# Side-chain swaps in a nanobody against a phage major tail protein

The target was a phage major tail protein of the TP901-1 family, from Ruminococcus.

Target sequence: MGKLVKRSQRRAYYGVPAAESGTTTYTRMTKFTSLSKSKNPKTYSRQYVDEDAAIEDVVGYAESISYAFDEEVGNTVHADIANIADEEQLGEDAVREIIVVFLDQEGETSGSKRAVKRSYAVIPNGEGDKVEAYTRAGDFKCRGPQVFGEVTSTDDWKTVTFTADT

Starting nanobody, numbered sequentially along the chain: AVQLQASGGGFVQPGGSLRLSCAASGFDVSNYIMGWFRQAPGKEREFVSYINGVLGSTYYEDSVKGRFTISRDNSKNTVYLQMNSLRAEDTATYYCAADSGLDNDDGEFDYWGQGTQVTVSS

The predicted pose of the binder on its target:
């Protein structure tokens, strides 16, 4: 192929819980100024050997994601993360799922794409400047194993439906 | 600090083989998209190959398909490019790179190593 190279295309989706029923909508994480894997998370080393507690800390160390965004009106992903920070949600109330979709990898179902889902603790670590825009930053710290599967979409990839591999 | 160190370049006759290595430090290659690029003097840098560190799948630019193989050894945190049936037009500085973004429709690789020179001449 020519000089313009098609790179691996990925999209990240965030599980926004529905207020009424606990139904989760996996909505694309748009308008982030940073959304990338980070190394050497602060909490990783001490709980390697503890089963349940270590699972939370162990997976948060090597599998941390750094995020930042300027809060956008109408962005439900931004709003959910901001609410976690503003209401000081802790423990399981601050755990969300993120799906990474690999758009260059076809799933077995027609029109589907390969994807990986994982649970993360949302750890806000910065408050915004209220003058221009409310800036939010923090980390998603891994809270469980990768769940491999595939996704489909009926709304031009604004949201996805995840089906785990068996 | 994040570092990518490419090695294994050298001089080789047409039809020969070389294996390039990219040793990574500061991150785990199994969590990243890892790629090889090359640039000949006076030309634009061009894509050669990538490996999806999460899924293990691989991709090749058409001109190298069947001749080059990208692979990894997670225990050594290293990515390789096996180059067979080398041609004069493969002469270039080869760079390894990593892409850490989770959402990347057309994003660039954000970590780059220094290159290793490959020269194919008779």
């Amino acid at each position: 192929m020519g000089k313009l190279v098609k790179r691996s295309q990925r999209r990240a989706y965030y599980g926004v819980p529905a207020a009424e029923s606990g139904t989760t909508t996996y909505t694309r994480m748009t308008k982030f100024t940073s959304l990338s894997k980070s190394k050497n998370p602060k909490t990783y080393s001490r709980q390697y050997v503890d089963e349940d507690a270590a699972i939370e800390d162990v997976v948060g160390y090597a599998e941390s994601i750094s995020y930042a965004f300027d809060e956008e009106v109408g962005n439900t992903v931004h709003a959910d993360i901001a609410n976690i920070a503003d209401e000081e949600q802790l423990g399981e109330d601050a755990v969300r799922e993120i799906i990474v979709v690999f758009l260059d990898q076809e799933g077995e179902t027609s029109g589907s794409k390969r994807a990986v889902k994982r649970s993360y603790a949302v750890i806000p670590n910065g408050e915004g400047d209220k003058v221009e825009a409310y800036t939010r930053a923090g980390d998603f710290k891994c809270r469980g194993p990768q769940v491999f599967g595939e996704v489909t979409s009926t709304d031009d990839w604004k949201t996805v439906t995840f089906t785990a591999d068996t | 600090a994040v570092q990518l160190q490419a090695s294994g370049g050298g001089f080789v006759q047409p039809g020969g083989s070389l294996r390039l290595s990219c040793a990574a430090s500061g991150f785990d290659v199994s969590n990243y998209i890892m790629g090889w690029f090359r640039q000949a003097p006076g030309k634009e840098r061009e894509f050669v190959s990538y490996i999806n560190g999460v899924l293990g799948s691989t991709y090749y630019e058409d001109s190298v398909k069947g001749r080059f193989t990208i692979s990894r050894d997670n225990s050594k945190n290293t990515v390789y490019l096996q180059m067979n049936s080398l041609r004069a037009e493969d002469t270039a500085t080869y760079y390894c790179a990593a892409d850490s973004g989770l959402d990347n429709d057309d994003g660039e690789f954000d970590y780059w190593g220094q290159g290793t020179q490959v020269t194919v001449s008779s």

All structures and binding outcomes described here were computed predictions, and none was measured in the laboratory.

## Variant 1: G101S + E108K + F109T

This variant was predicted to bind about as strongly as the starting design, which remained the incumbent. In the binder's CDR3, Ser101 kept the hydrogen bond that glycine had made to target Arg10, a backbone interaction that needed no particular side chain. Positions 108 and 109 had little or no contact before or after the swaps. Binder Asp105 lost a backbone hydrogen bond to target Gln9 at no evident net cost.

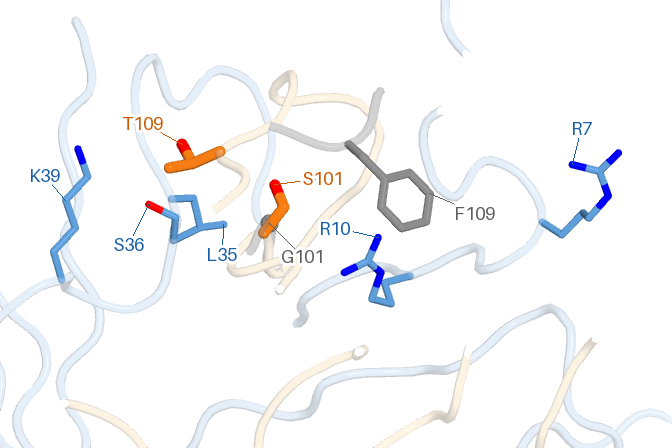
G101S and F109T near target Arg7, Arg10, Leu35 and Lys39, with old side chains in gray, new ones in orange and target residues in blue. Each close-up shows one of several predicted models, with close polar atoms joined by dashes; the text goes by what most predictions agree on, which may be fewer bonds.

## Variant 2: S30E + G101S + L102I

The predicted outcome was a tighter binder, and all three swaps passed into a new incumbent. In CDR3, Leu102 had rested against a largely hydrophobic patch that included target Leu35, Ile65 and Val100. Isoleucine kept these contacts and the backbone pairing with Leu35, while exchanging target Ser36 for Ala12, perhaps because its earlier branch point fitted the patch better.

Binder Ser101 and Tyr32 gained hydrogen bonds to the backbones of target Leu35 and Lys37, respectively. Position 30 in CDR1 made no lasting contact. No single swap could be credited.

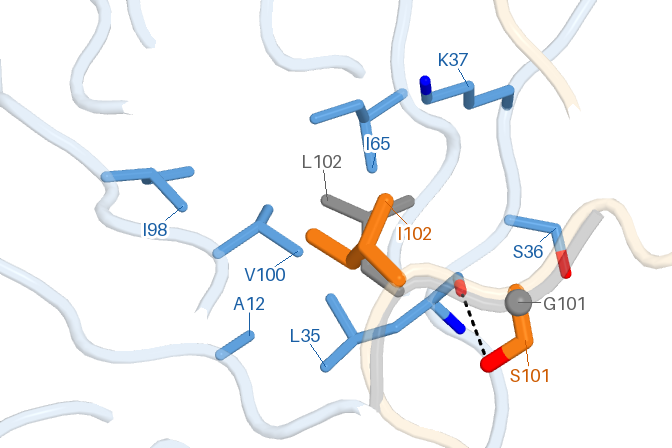
L102I and G101S beside target Ala12, Leu35, Lys37, Ile65 and Val100.

## Variant 3: D99E + I102F

Modeling suggested a large loss of affinity, and the incumbent stayed. No reliable bound arrangement emerged, so only the old CDR3 contacts offered clues. A phenyl ring may have been too bulky for the patch that held binder Ile102, and lengthening Asp99 may have misplaced the carboxylate that had formed a salt bridge with target Arg10.

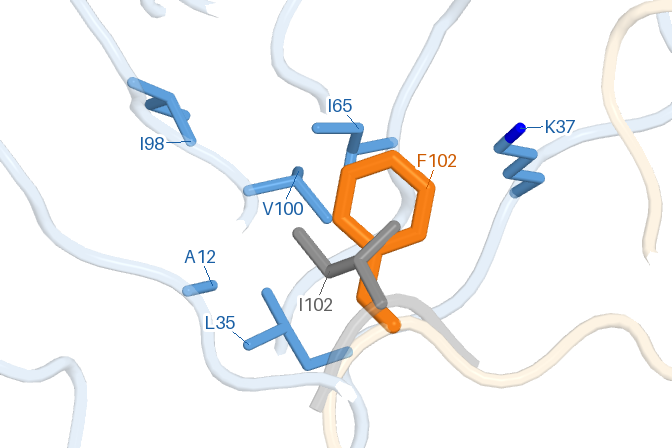
I102F with target Ala12, Leu35, Ile65, Ile98 and Val100.

## Variant 4: N31K + I102V + D103E + D106Y

This variant was expected to bind less tightly than the incumbent and was set aside. The smaller Val102 no longer reached target Ala12, Lys37 or Val100. Glu103 preserved the salt bridge to target Arg28 but lacked aspartate's hydrogen bond to the Ala12 backbone. The binder also shifted, losing the bond from its Tyr32 to target Lys37 and the packing of its Ile33 against target Arg10.

Binder Lys31 added a hydrogen bond to the backbone of target Tyr61, and Tyr106 settled against target Lys6. These gains apparently could not offset a poorer fit at the center of CDR3.

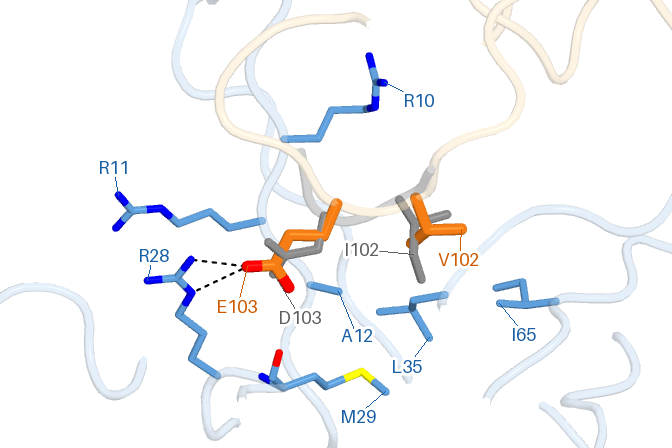
I102V and D103E among target Arg10, Arg11, Ala12, Arg28, Leu35 and Ile65.

## Variant 5: D103W + N104D + F109H

With these swaps in place, predicted binding fell far below that of the incumbent, which was kept. The binder could not be placed with confidence. Its Asp103 had lain against target Arg11, bonded to the Ala12 backbone and paired with Arg28, a set of roles that a large, neutral indole seemed unlikely to fill. The other CDR3 swaps could also have contributed, although Asn104 had bonded through its backbone and Phe109 had made no steady contact.

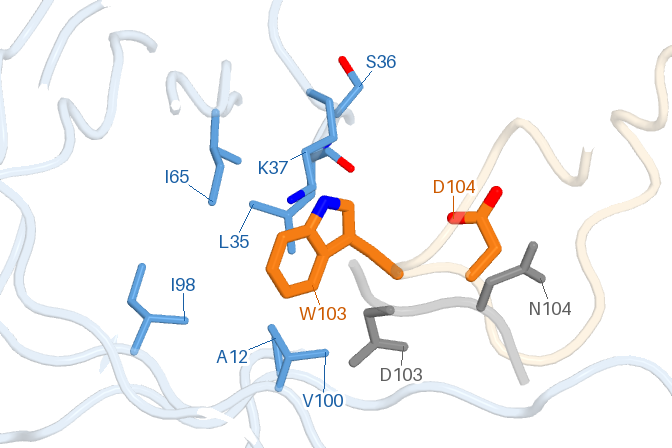
D103W and N104D, shown with target Ala12, Leu35, Lys37 and Ile65.

## Variant 6: F27I + N104S

This pair was predicted to strengthen binding, and the variant became the incumbent. In CDR3, Ser104 retained asparagine's backbone pairing with target Arg10 and added a backbone hydrogen bond to Arg11, possibly because a smaller side chain let the loop sit closer. In CDR1, Phe27 had only grazed target Asn40, and Ile27 made no persistent contact.

Binder Ser101 lost its bond to target Leu35, and Asp105 its salt bridge to target Arg28, so the contacts did not fully explain the gain.

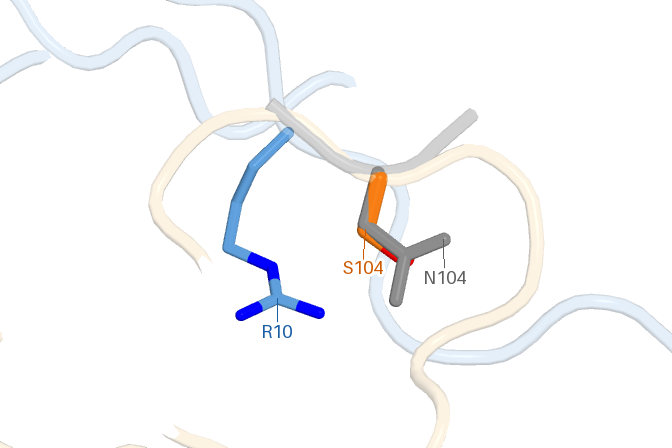
N104S beside target Arg10.

## Variant 7: Y32H + D99E + S100P + G107D

In this variant, the modeled association was far weaker than in the incumbent, and the swaps were dropped. No dependable complex was obtained. Binder Ser100 had paired backbone to backbone with target Lys37, and proline, which lacks an amide hydrogen and restricts the chain, may have disrupted that arrangement. The other swaps altered Tyr32, which had leaned on the same lysine, Asp99, the partner of target Arg10, and Gly107, which had skimmed target Ser8 and Arg10.

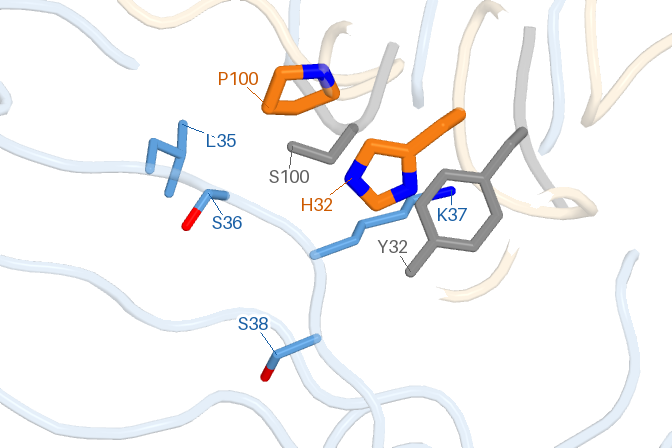
S100P and Y32H along target Leu35, Ser36, Lys37 and Ser38.

## Variant 8: D28E + N52D + S101G + D106S

The prediction was a much looser binder with no well-defined position on the target, so the incumbent held. In CDR2, Asn52 had lain against target Phe102, and placing a charge beside that ring could have been costly. Binder Asp28 and Asp106 had made only glancing contacts, while glycine at 101 had been compatible with the starting interface. Suspicion therefore fell on N52D, although it was never tested alone.

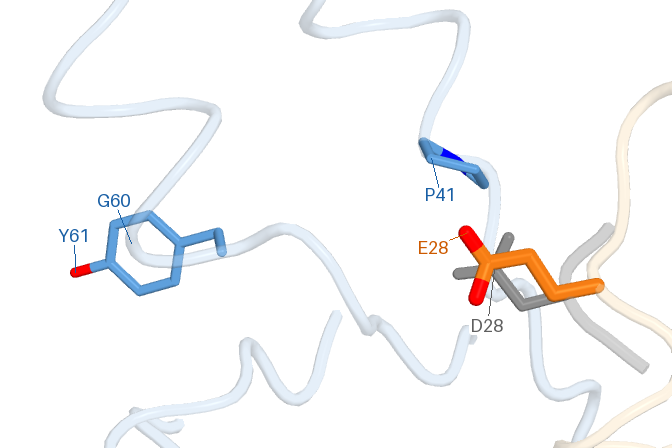
D28E near target Pro41, Gly60 and Tyr61.

## Variant 9: Y32D + D105Q

Modeling indicated that the binder lost affinity, and neither swap was kept. In CDR1, the ring of Tyr32 had packed against target Lys37, which Asp32 scarcely reached despite its complementary charge. In CDR3, neutral Gln105 gave up the salt bridge to target Arg11 and merely brushed Gln9 and Arg28. New contacts from binder Glu44 to target Met1 and from binder Ser104 to target Arg10 evidently did not compensate.

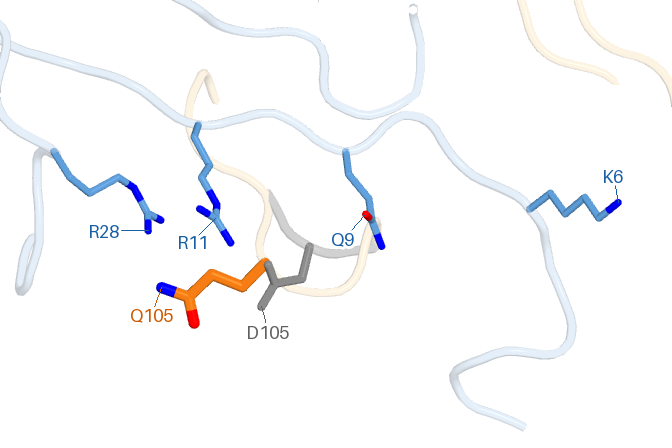
D105Q with target Lys6, Gln9, Arg11 and Arg28.

## Variant 10: D103I + S104Y + D106W

This variant was computed to bind far less tightly than the incumbent and was discarded. Its placement was too uncertain for new contacts to be assigned. The swaps removed acidic groups from a stretch of CDR3 facing target Lys6, Arg11 and Arg28, and added bulk where binder Ser104 had paired with the target backbone. Both lost charge complementarity and crowding were plausible causes.

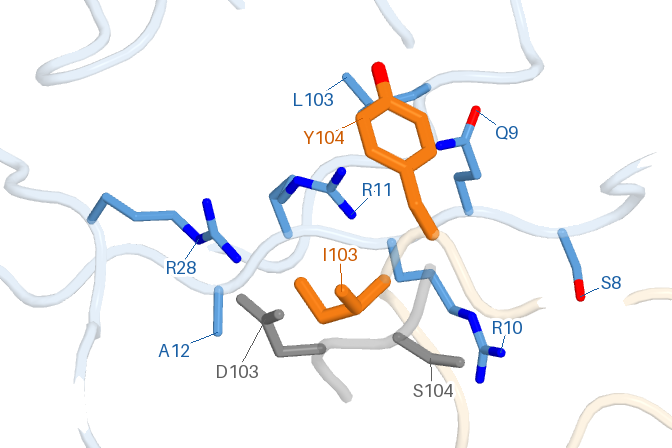
D103I and S104Y, laid onto the earlier design's pose, with target Arg10, Arg11, Ala12 and Arg28.

## Variant 11: S100Q + I102W

Carrying these CDR3 swaps, the binder greatly underperformed the incumbent in predicted binding and was not retained. No credible docking was found. As in variant 3, an aromatic residue had replaced Ile102, which suggested limited room among target Ala12, Leu35, Ile65 and Val100. Glutamine might also have disturbed the backbone pairing between binder position 100 and target Lys37.

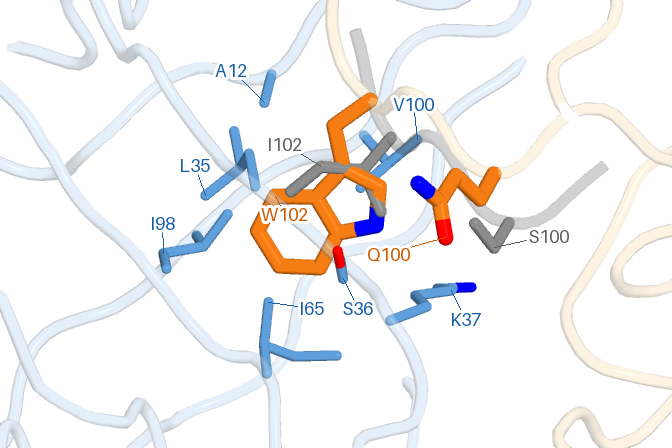
I102W and S100Q with target Ala12, Leu35, Lys37, Ile65 and Val100.

## Variant 12: V54T + I102L

These swaps were predicted to weaken binding, leaving the incumbent in place. The restored Leu102 paired with the backbone of target Leu35 and touched Ser36 instead of Ala12, and binder Asp103 lost its hydrogen bond to Ala12. This agreed with the preference for isoleucine suggested by variant 2. However, Thr54 in CDR2, which kept valine's contacts with target Phe102 and Phe148, brought a hydroxyl to a nonpolar surface and may have shared the blame.

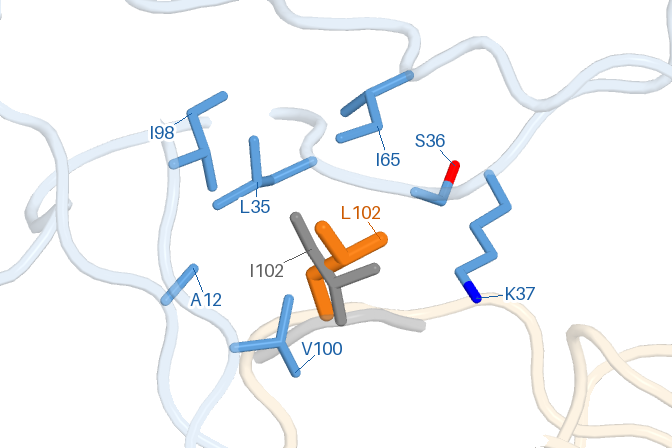
I102L beside target Ala12, Leu35, Ser36, Ile65 and Val100.

## Variant 13: G26L + S104E + D105Q

In this variant, computed binding was weaker than in the incumbent, which again stayed. Binder Glu104 kept the backbone pairing with target Arg10 and formed a salt bridge to Arg11, while Gln105 lost its own bridge to that arginine. Position 26 in CDR1 remained marginal. Together with variant 9, the result suggested that the charge at 105 mattered and was not readily replaced by an acid next door.

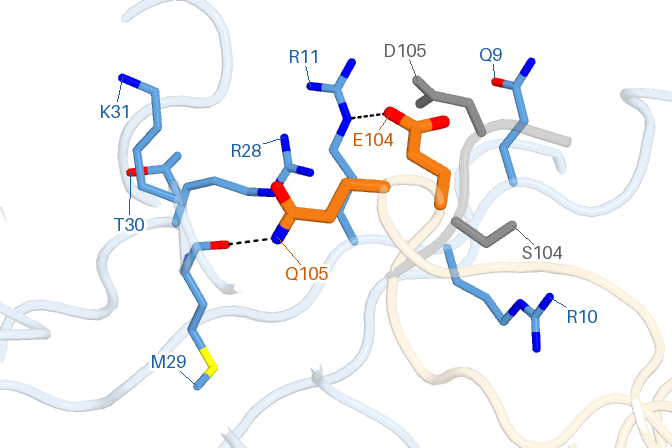
S104E and D105Q among target Gln9, Arg10, Arg11, Arg28 and Met29.

## Variant 14: D28L + S104M

A far looser binder was the predicted result, and the pair was rejected. The model gave no trustworthy complex. In CDR1, Asp28 had only skirted target Tyr61, whereas Ser104 in CDR3 had bonded to target Arg10 and Arg11. A long nonpolar residue at 104 thus seemed the likelier cause. Length alone was an insufficient explanation, since glutamate there had preserved the backbone pairing.

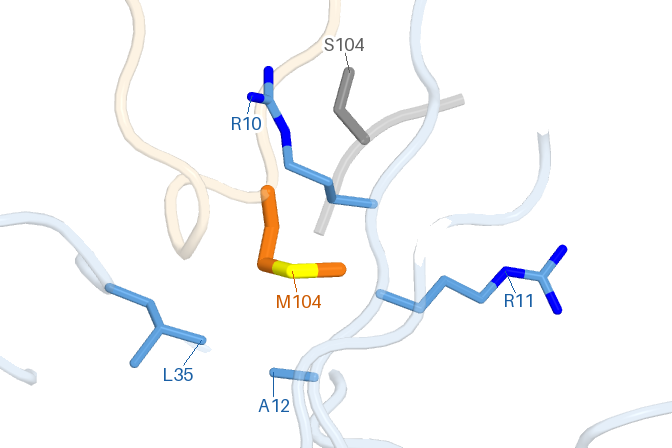
S104M with target Arg10, Arg11, Ala12 and Leu35.

## Variant 15: I27F + I33A + V54I + S100A

Modeling pointed to a steep loss of affinity, and the incumbent was unchanged. The binding geometry was unresolved, and the old contacts gave no clear explanation. Phe27 had been accommodated earlier, binder Ile33 had only lightly touched target Ser8 and Arg10, and alanine could in principle have kept the backbone bond of Ser100. Extra bulk at binder position 54, against target Phe102 and Phe148, or a change in loop shape might have been responsible.

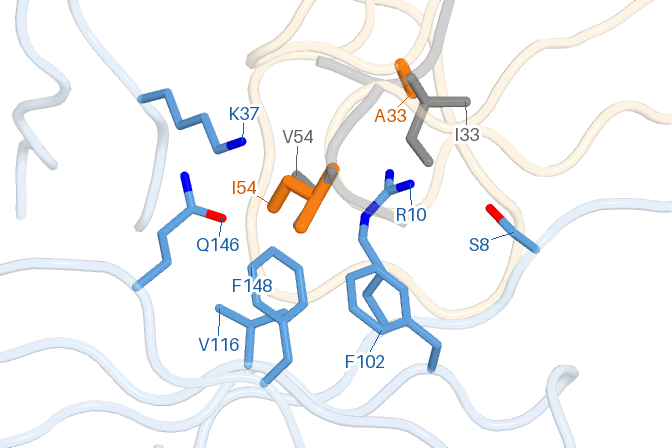
V54I and I33A with target Ser8, Arg10, Phe102, Val116 and Phe148.

## Variant 16: D28M + N31Y + Y32M + S57T

This variant was predicted to bind more tightly than the incumbent and replaced it. Binder Met28 packed against target Lys39 and Tyr61, where aspartate had hardly made contact. Tyr31 kept the backbone hydrogen bond to target Lys37, spread against Lys37, Glu63 and Gln146, and formed a hydrogen bond to Arg118. Binder Met32 preserved the packing on Lys37, so that contact did not require a ring.

In CDR2, Thr57 exchanged serine's hydrogen bond to target Gln105 for packing. The broader CDR1 footprint was the most plausible source of the gain, though the swaps were not separated.

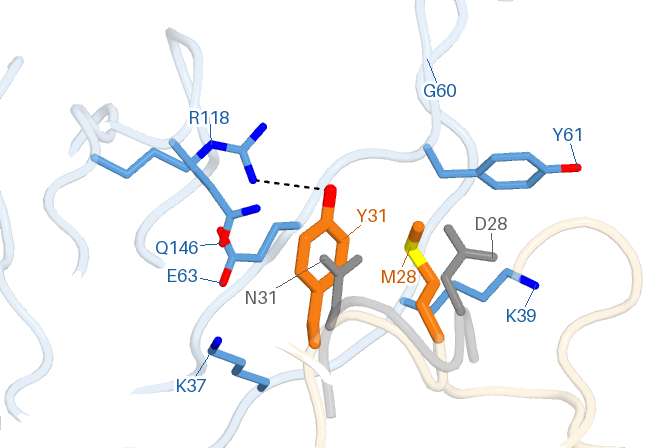
N31Y and D28M among target Lys37, Lys39, Tyr61, Glu63, Arg118 and Gln146.

## The resulting design and the target's preferences

Variant 16 was the best design overall, with a confidently modeled interface and far better predicted binding than the start. It carried F27I + D28M + S30E + N31Y + Y32M + S57T + G101S + L102I + N104S.

Final sequence: AVQLQASGGGFVQPGGSLRLSCAASGIMVEYMIMGWFRQAPGKEREFVSYINGVLGTTYYEDSVKGRFTISRDNSKNTVYLQMNSLRAEDTATYYCAADSSIDSDDGEFDYWGQGTQVTVSS

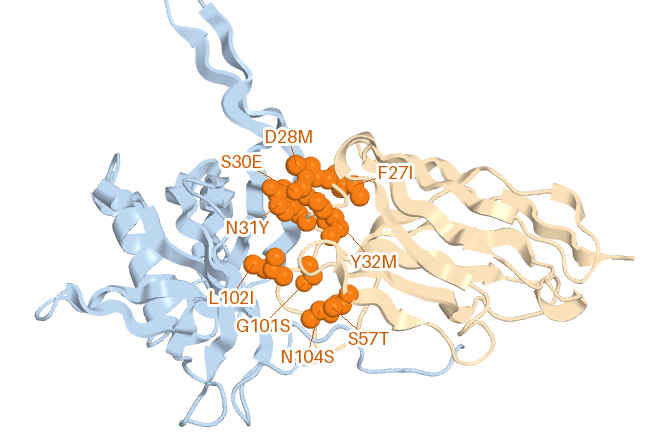
The whole final complex, with the target in pale blue, the binder in pale orange and side chains that differ from the start as orange spheres.

The predictions favored a CDR3 that paired its backbone with the target strands at Arg10, Leu35 and Lys37 and set a medium-sized aliphatic residue at position 102, preferably isoleucine, against target Ala12, Leu35, Ile65 and Val100. Around this anchor they favored binder aspartates at 99, 103 and 105, matched to target Arg10, Arg28 and Arg11, respectively, and small polar serines at 100 and 104.

Outside CDR3, the favored binder kept neutral Asn52 and nonpolar Val54 and Leu55 against the surface around target Phe102. It also extended CDR1 toward target Lys37, Lys39 and Tyr61 with side chains large enough to pack, namely Met28, Tyr31 and Met32.

Because every variant combined several swaps, the cautions remained inferences. The predictions argued against aromatic or undersized residues at binder position 102, proline at 100, bulky residues at 104, added charge or polarity at 52 and 54, and lengthening or neutralizing the aspartates that met the target's arginines.